A tyrosine on a helix of the target, endoribonuclease YbeY from the Patescibacteria group, marks a site that also spans hydrophobic strands and an acidic stretch near the N-terminus. A 63-residue minibinder lies across it. All structures and binding effects here are computed, and none has been tested experimentally.

Target: MTDNFEVLNMTKGTLPSVPFEKIKTAILGEKYDLSLVFCGNRKSRELNRTYRDKDYPTNVLSFPLDKKSGEIFINPHVAKREASKFDKNYKNFVGFLFIHGCLHLKGMEHGSTMEKAELKFCKEFGI

Starting binder: MSSRELFRIRLSNGLFVDVLRRKNPNSKKKYRVLGLPPAPGMTLKQRQEMYKEAKEIVKEYEQ

This is the structural model for those sequences.
């Protein structure tokens, strides 16, 4: 457990057994200060409306806070509903969403480079 | 006995931020800003400024 990673579960469910800290360290490094928050539809919708101008809950949102700090919000309710659309079970989809969020915080944009990195880390962590 | 404790601090804009206190004596960083709230009309830059203010407040707790 490093001082630079925390997980907060604001939902009633249990967290899936994804190796979040190992994934975070592999993508962002030990020194990057990351907060992972599991939140419900109301919080997800508020964040999505405020920062993306979209008035609905979504599966993952990432916010850089400074050069070496950031936040990732995952909505397990949306993730459970959407997992099969990505040919993944719930656990693996949450793992994928977390990898995706970390790559965004690292500065990657959507495109083939990011997709290659997603495949690499999914393979590395059995996701 | 919990290894960590949540509490809130109030920022200059009147909003509250969740702060995590770690009780593990080996932690080099006992206080961590954990959850910034959204607010209507808030920009990403304003969220980043709230984070900076929260970090400055929390840094005083470490001393």
């Amino acid at each position: 457990m490093t001082d630079n990673f925390e997980v907060l579960n604001m939902t009633k469910g249990t967290l899936p057994s994804v190796p979040f800290e190992k994934i975070k360290t592999a993508i962002l490094g030990e020194k990057y200060d990351l907060s992972l928050v599991f939140c419900g539809n109301r919080k997800s919708r508020e964040l999505n409306r405020t920062y993306r101008d979209k008035d609905y809950p979504t599966n993952v949102l990432s916010f850089p806070l400074d050069k070496k700090s950031g936040e990732i919000f995952i909505n397990p309710h949306v993730a459970k509903r959407e997992a099969s659309k990505f040919d993944k079970n719930y656990k693996n989809f949450v793992g994928f969403l977390f990898i995706h969020g970390c790559l965004h915080l690292k500065g990657m944009e959507h495109g083939s480079t990011m997709e290659k990195a997603e495949l690499k880390f999914c393979k590395e962590f059995g996701i | 006995m919990s290894s960590r404790e949540l509490f809130r601090i109030r920022l200059s804009n009147g909003l509250f931020v969740d702060v995590l206190r770690r009780k593990n004596p080996n932690s080099k960083k006992k206080y961590r800003v954990l959850g910034l709230p959204p607010a209507p009309g808030m920009t990403l830059k304003q969220r980043q400024e709230m984070y900076k203010e929260a970090k400055e407040i929390v840094k005083e707790y470490e001393q």

Each design mutates the reference, the best binder so far, beginning with this one.

## Design 1

Q: Up, down or flat: how does Ser27Thr affect binding?

A: Up, by prediction, so it becomes the reference. Both loop residues only graze target Asp3, and binder Lys29 loses its backbone hydrogen bond to that aspartate. The contacts do not explain the gain.

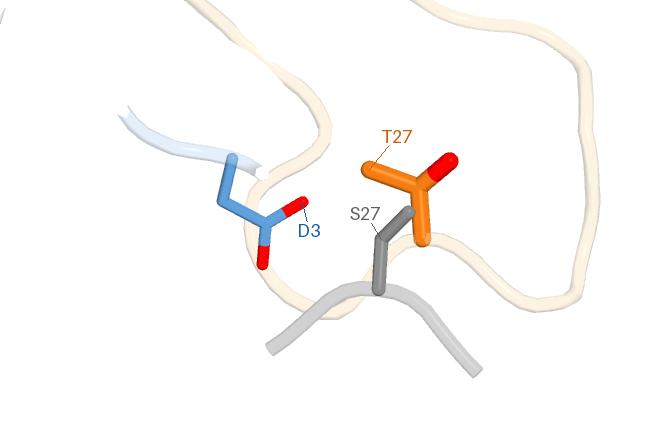
Ser27Thr beside target Asp3, with the old side chain gray, the new one orange and the target blue. Only one of the repeated predictions is pictured each time, with dashes for its possible hydrogen bonds; the text counts only contacts that most of the models share.

## Design 2

Q: Should Lys28Arg with Met42Leu go into affinity maturation?

A: No; predicted binding falls sharply. In the reference's loops, Lys28 brushes target Asp3 and Met42 rests against target Tyr51. The variant cannot be placed reliably, and neither mutation can be blamed alone.

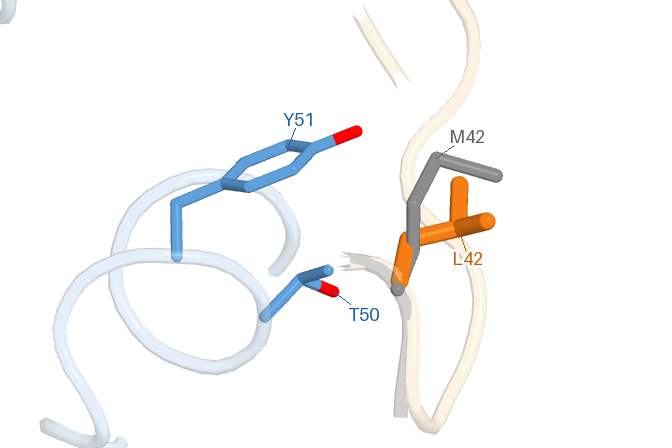
Met42Leu with target Thr50 and Tyr51.

## Design 3

Q: Does Pro38Thr raise, lower or preserve binding?

A: It greatly raises predicted binding and joins Thr27 in the reference. Both loop residues contact target Glu46, Leu47, Thr50 and Tyr51. Binder Lys29 gains hydrogen bonds to target Asp3 and Asn4, and binder Arg47 reaches target Leu65, though binder Arg32 loses a hydrogen bond. Replacing rigid proline may let the loop settle better.

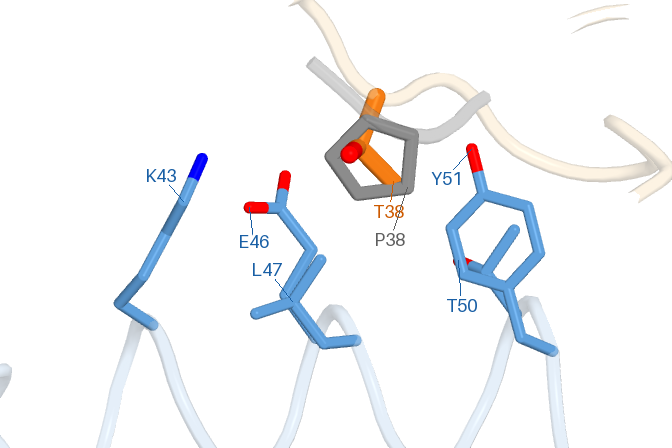
Pro38Thr with target Glu46, Leu47, Thr50 and Tyr51.

## Design 4

Q: Is binding up, down or flat with Leu36Trp and Arg47Gly?

A: Far down in the model. Loop position 36 trades target Leu65 for Glu71 and Phe73. Glycine in the helix forfeits arginine's salt bridge to target Glu71 and hydrogen bond to target Tyr51, and may loosen the helix. Either mutation could be responsible.

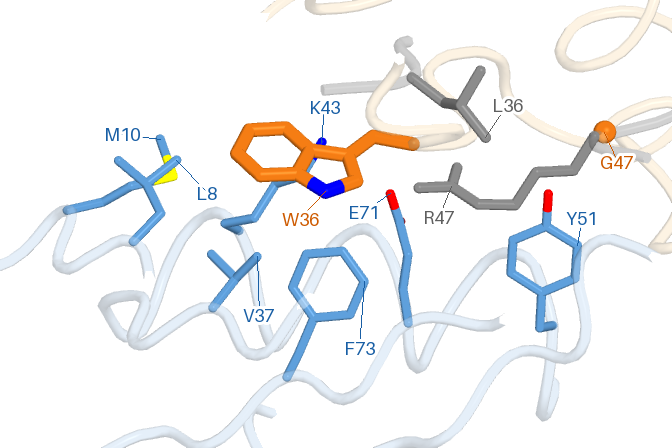
Leu36Trp and Arg47Gly with target residues including Tyr51, Glu71 and Phe73.

## Design 5

Q: Are Leu44Ser and Lys55Ile worth carrying forward together?

A: No; expected binding is much weaker. On the reference's helix, Leu44 lies against target Phe63 and Pro64, while Lys55 pairs with target Asp66. No dependable bound structure emerges, so lost hydrophobic bulk and lost charge are only possible causes.

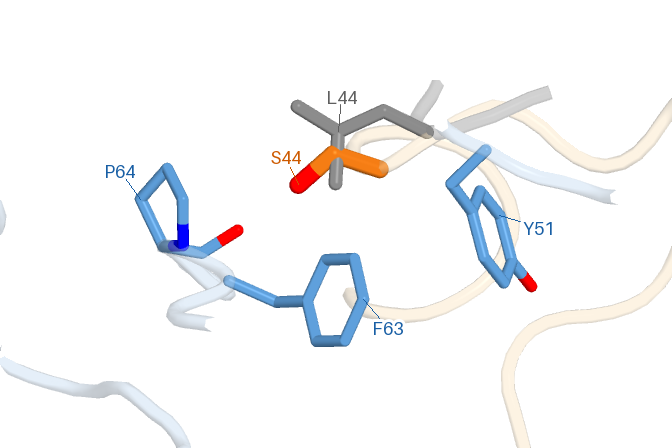
Leu44Ser, overlaid on the reference's pose, with target Tyr51, Phe63 and Pro64.

## Design 6

Q: Is binding raised, lowered or preserved by Arg22Gln?

A: Lowered, as computed. From the binder's second strand, Arg22 hydrogen-bonds to the backbone of target Asp3 and forms a salt bridge with target Glu6. Neutral glutamine holds no lasting contact, suggesting that this acidic patch prefers a long, positive side chain.

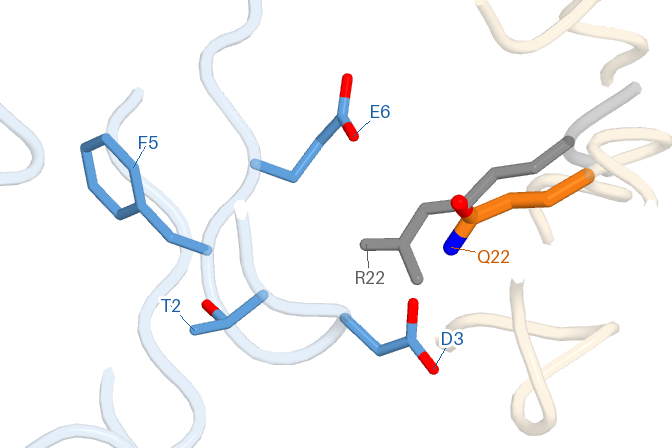
Arg22Gln with target Thr2, Asp3, Phe5 and Glu6.

## Design 7

Q: Up, down or flat: where does Gln48Trp take binding?

A: Down, by prediction. This helix position keeps its hydrogen bond to the backbone of target Pro64 and its contact with target Leu65. However, binder Leu44 parts from Pro64 and binder Arg47 from Leu65, so the bulky ring may displace its neighbours.

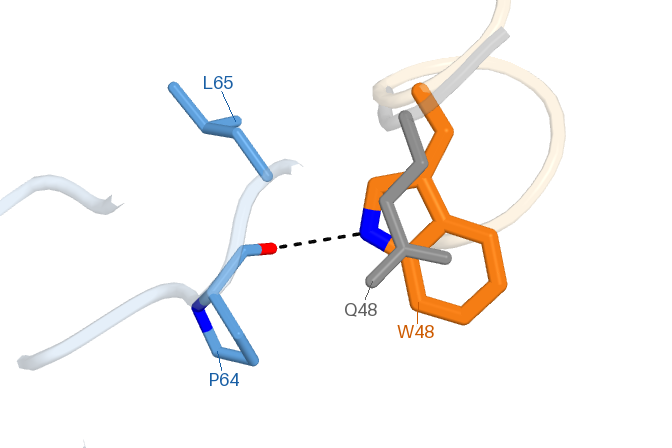
Gln48Trp with target Pro64 and Leu65.

## Design 8

Q: Should Leu44Met enter affinity maturation?

A: Optional; predicted binding is about the same, and the reference keeps leucine. Methionine still meets target Phe63 from the helix and swaps target Pro64 for Tyr51, apparently an even hydrophobic trade.

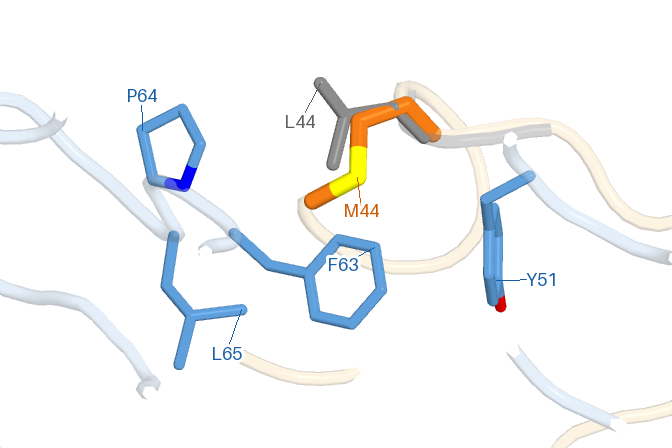
Leu44Met with target Tyr51, Phe63, Pro64 and Leu65.

## Design 9

Q: Do Thr38Leu and Arg47Leu together raise, lower or preserve binding?

A: They lower it greatly in the model. Binder Thr38 and Arg47 both touch target Tyr51 in the reference, with the arginine also pairing with target Glu71. Leucine cannot supply that charge, but the variant's placement is uncertain and the two effects cannot be separated.

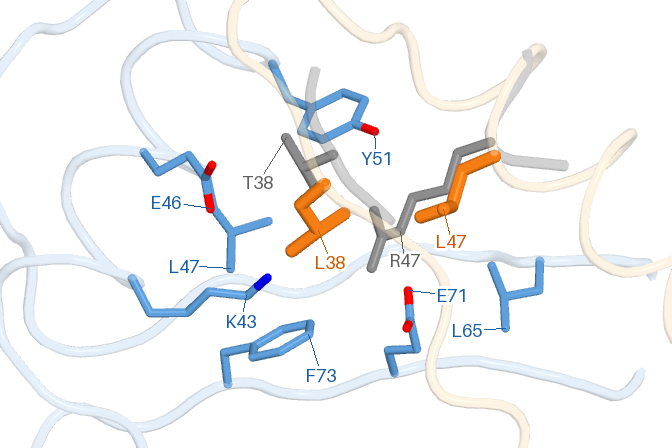
Thr38Leu and Arg47Leu, overlaid on the reference's pose, with target residues including Leu47, Tyr51 and Glu71.

## Design 10

Q: With Lys23Phe and Gly35Leu, is binding up, down or flat?

A: Steeply down, as computed. Loop position 23 has no stable target contact before or after. On the third strand, Leu35 reaches target Leu8, which glycine does not. The binder shifts, and its Arg4 and Leu20 lose target Glu6. Which mutation drives this is unresolved.

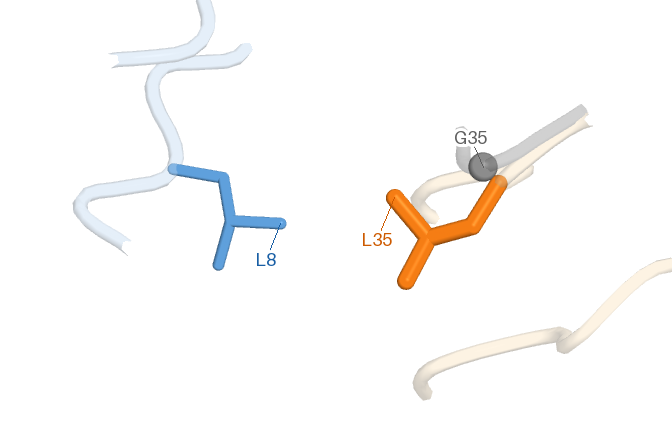
Gly35Leu with target Leu8.

## Design 11

Q: Does Arg22Lys belong in affinity maturation?

A: No; it is predicted to undermine binding. Lysine keeps the hydrogen bond to the backbone of target Asp3 but loses the salt bridge to target Glu6. Charge alone seems insufficient, perhaps because arginine's broad guanidinium group can engage both.

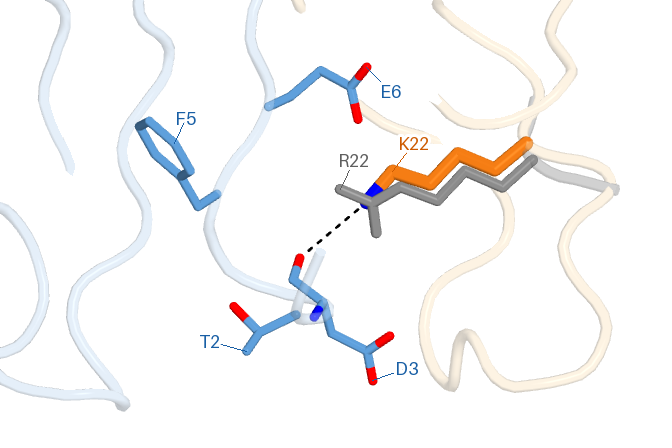
Arg22Lys with target Thr2, Asp3, Phe5 and Glu6.

## Design 12

Q: Does Gln48Ile raise, lower or preserve binding?

A: It lowers expected binding. Isoleucine still touches target Leu65 but cannot hydrogen-bond to the backbone of target Pro64. As with tryptophan, binder Leu44 loses Pro64, suggesting that slender, polar glutamine helps seat the helix.

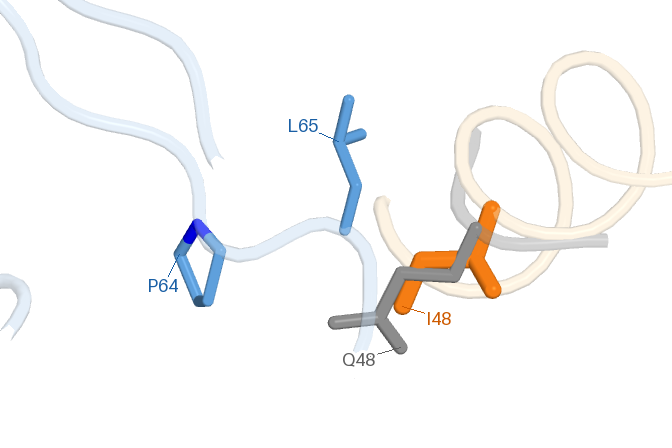
Gln48Ile with target Pro64 and Leu65.

## Design 13

Q: Up, down or flat: what does Met42Ile do to binding?

A: Far down, by prediction. Both loop residues lie against target Tyr51, so the contacts leave this unexplained. Branched isoleucine may fit the ring less well than flexible methionine.

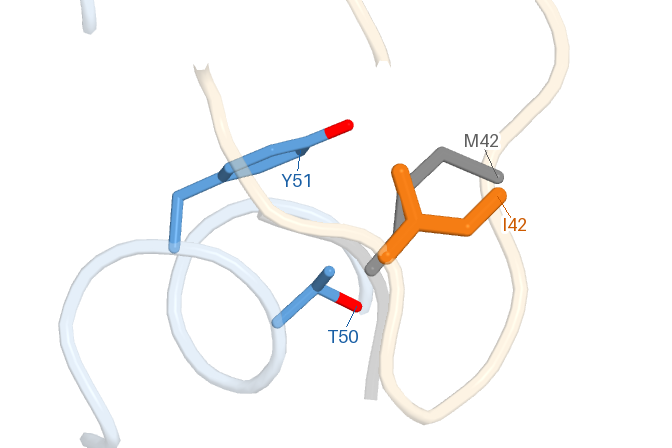
Met42Ile with target Thr50 and Tyr51.

## Design 14

Q: Should Arg22Glu be carried forward?

A: No; modelled binding weakens. Glutamate gives up arginine's hold on target Asp3 and Glu6, whose negative charges probably repel it. Elsewhere, the salt bridge between binder Lys55 and target Asp66 also disappears.

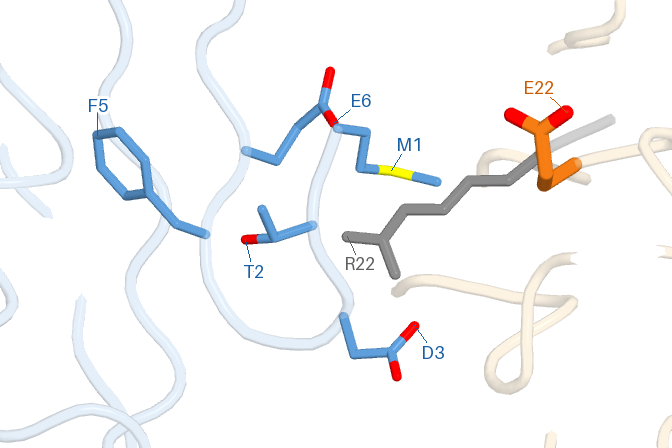
Arg22Glu with target residues including Asp3 and Glu6.

## Design 15

Q: Is binding raised, lowered or preserved by Thr27Ile?

A: Roughly preserved in the model, and the reference keeps threonine. Both loop residues merely skim target Asp3, so the hydroxyl appears to contribute little.

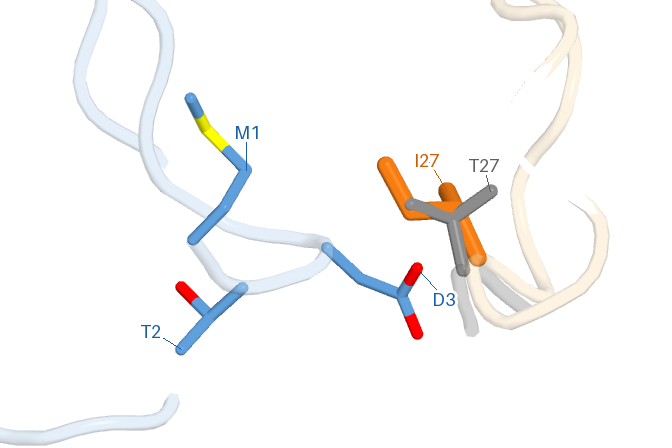
Thr27Ile with target Met1, Thr2 and Asp3.

## Design 16

Q: Is binding up, down or flat with Leu36Gln?

A: Sharply down, as computed. This loop position leaves target Leu65 for Leu47, Phe63 and Phe73, and hydrogen-bonds to target Glu71. Binder Leu34 loses target Leu8, and binder Thr38 loses target Tyr51. Placing a polar amide among hydrophobic groups may cost more than the new bonds repay.

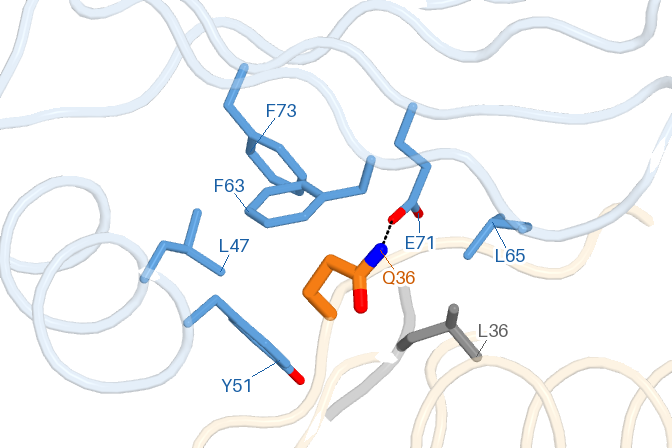
Leu36Gln with target residues including Phe63, Leu65, Glu71 and Phe73.

## Design 17

Q: Should Met42Arg go into affinity maturation?

A: No; predicted binding drops steeply. Arginine only brushes target Thr50 and Tyr51, and binder Thr38 also loses that tyrosine. Taken with the isoleucine result, this suggests that the spot suits a side chain both nonpolar and unbranched.

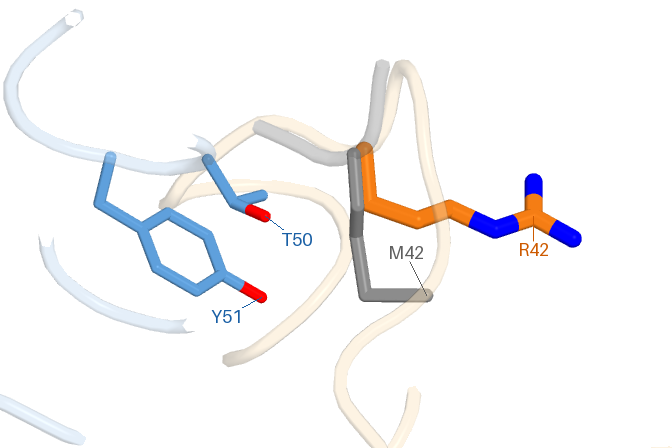
Met42Arg with target Thr50 and Tyr51.

## Design 18

Q: Do Thr27Arg and Gly35Leu together raise, lower or preserve binding?

A: They raise predicted binding, giving a new reference. Where threonine grazes target Asp3, arginine forms salt bridges with target Asp3 and Glu6 and hydrogen-bonds to the backbone of target Met1 and Thr2. Binder Leu35 adds hydrophobic contact with target Met10 and Phe73, instead of Leu8 as in design 10. Both look complementary, but neither is tested alone.

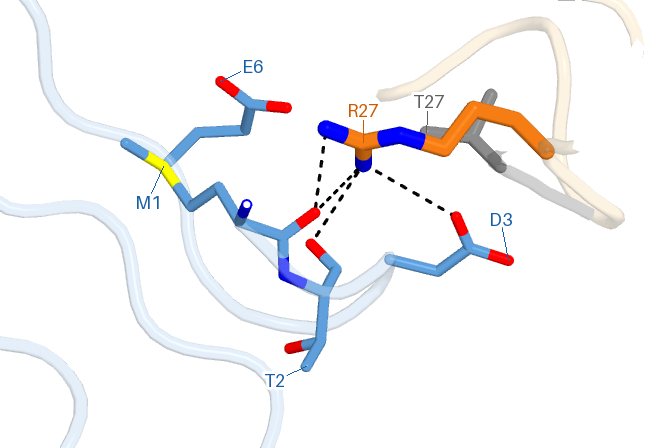
Thr27Arg with target Met1, Thr2, Asp3 and Glu6.

## What the target wants

Design 18 is the best overall. It differs from the start by Ser27Arg, Gly35Leu and Pro38Thr, and is predicted to bind far better.

Final binder: MSSRELFRIRLSNGLFVDVLRRKNPNRKKKYRVLLLPTAPGMTLKQRQEMYKEAKEIVKEYEQ

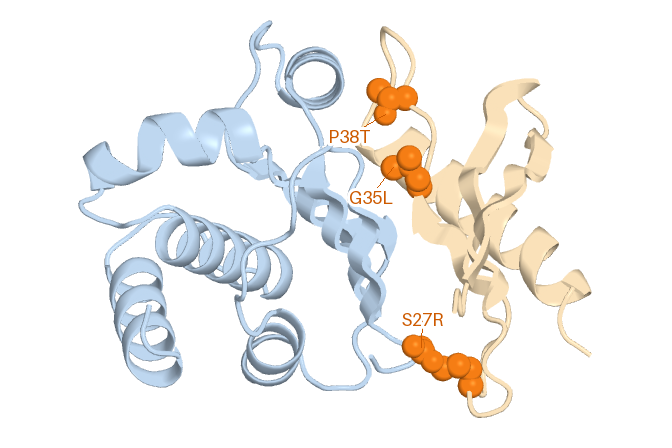
The final complex, with the target pale blue, the binder pale orange and side chains that differ from the start as orange spheres.

The predictions favor arginines facing the target's acidic residues: binder Arg4, Arg22 and Arg27 around target Asp3 and Glu6, binder Arg32 at target Asp33, and binder Arg47 at target Glu71. The evidence is clearest at position 22, where even lysine falls short.

Around target Tyr51, they favor methionine at binder position 42 and threonine over proline at 38. Along the target's hydrophobic strands, they favor leucine at binder position 36, leucine or methionine at 44, and hydrogen-bonding glutamine at 48. Binder Leu35 is supported only alongside Arg27.

They argue against branching or charge at binder position 42, a polar amide at 36, bulky or branched replacements at 48, and the paired mutations that remove binder Arg47 or replace Leu44 and Lys55 together.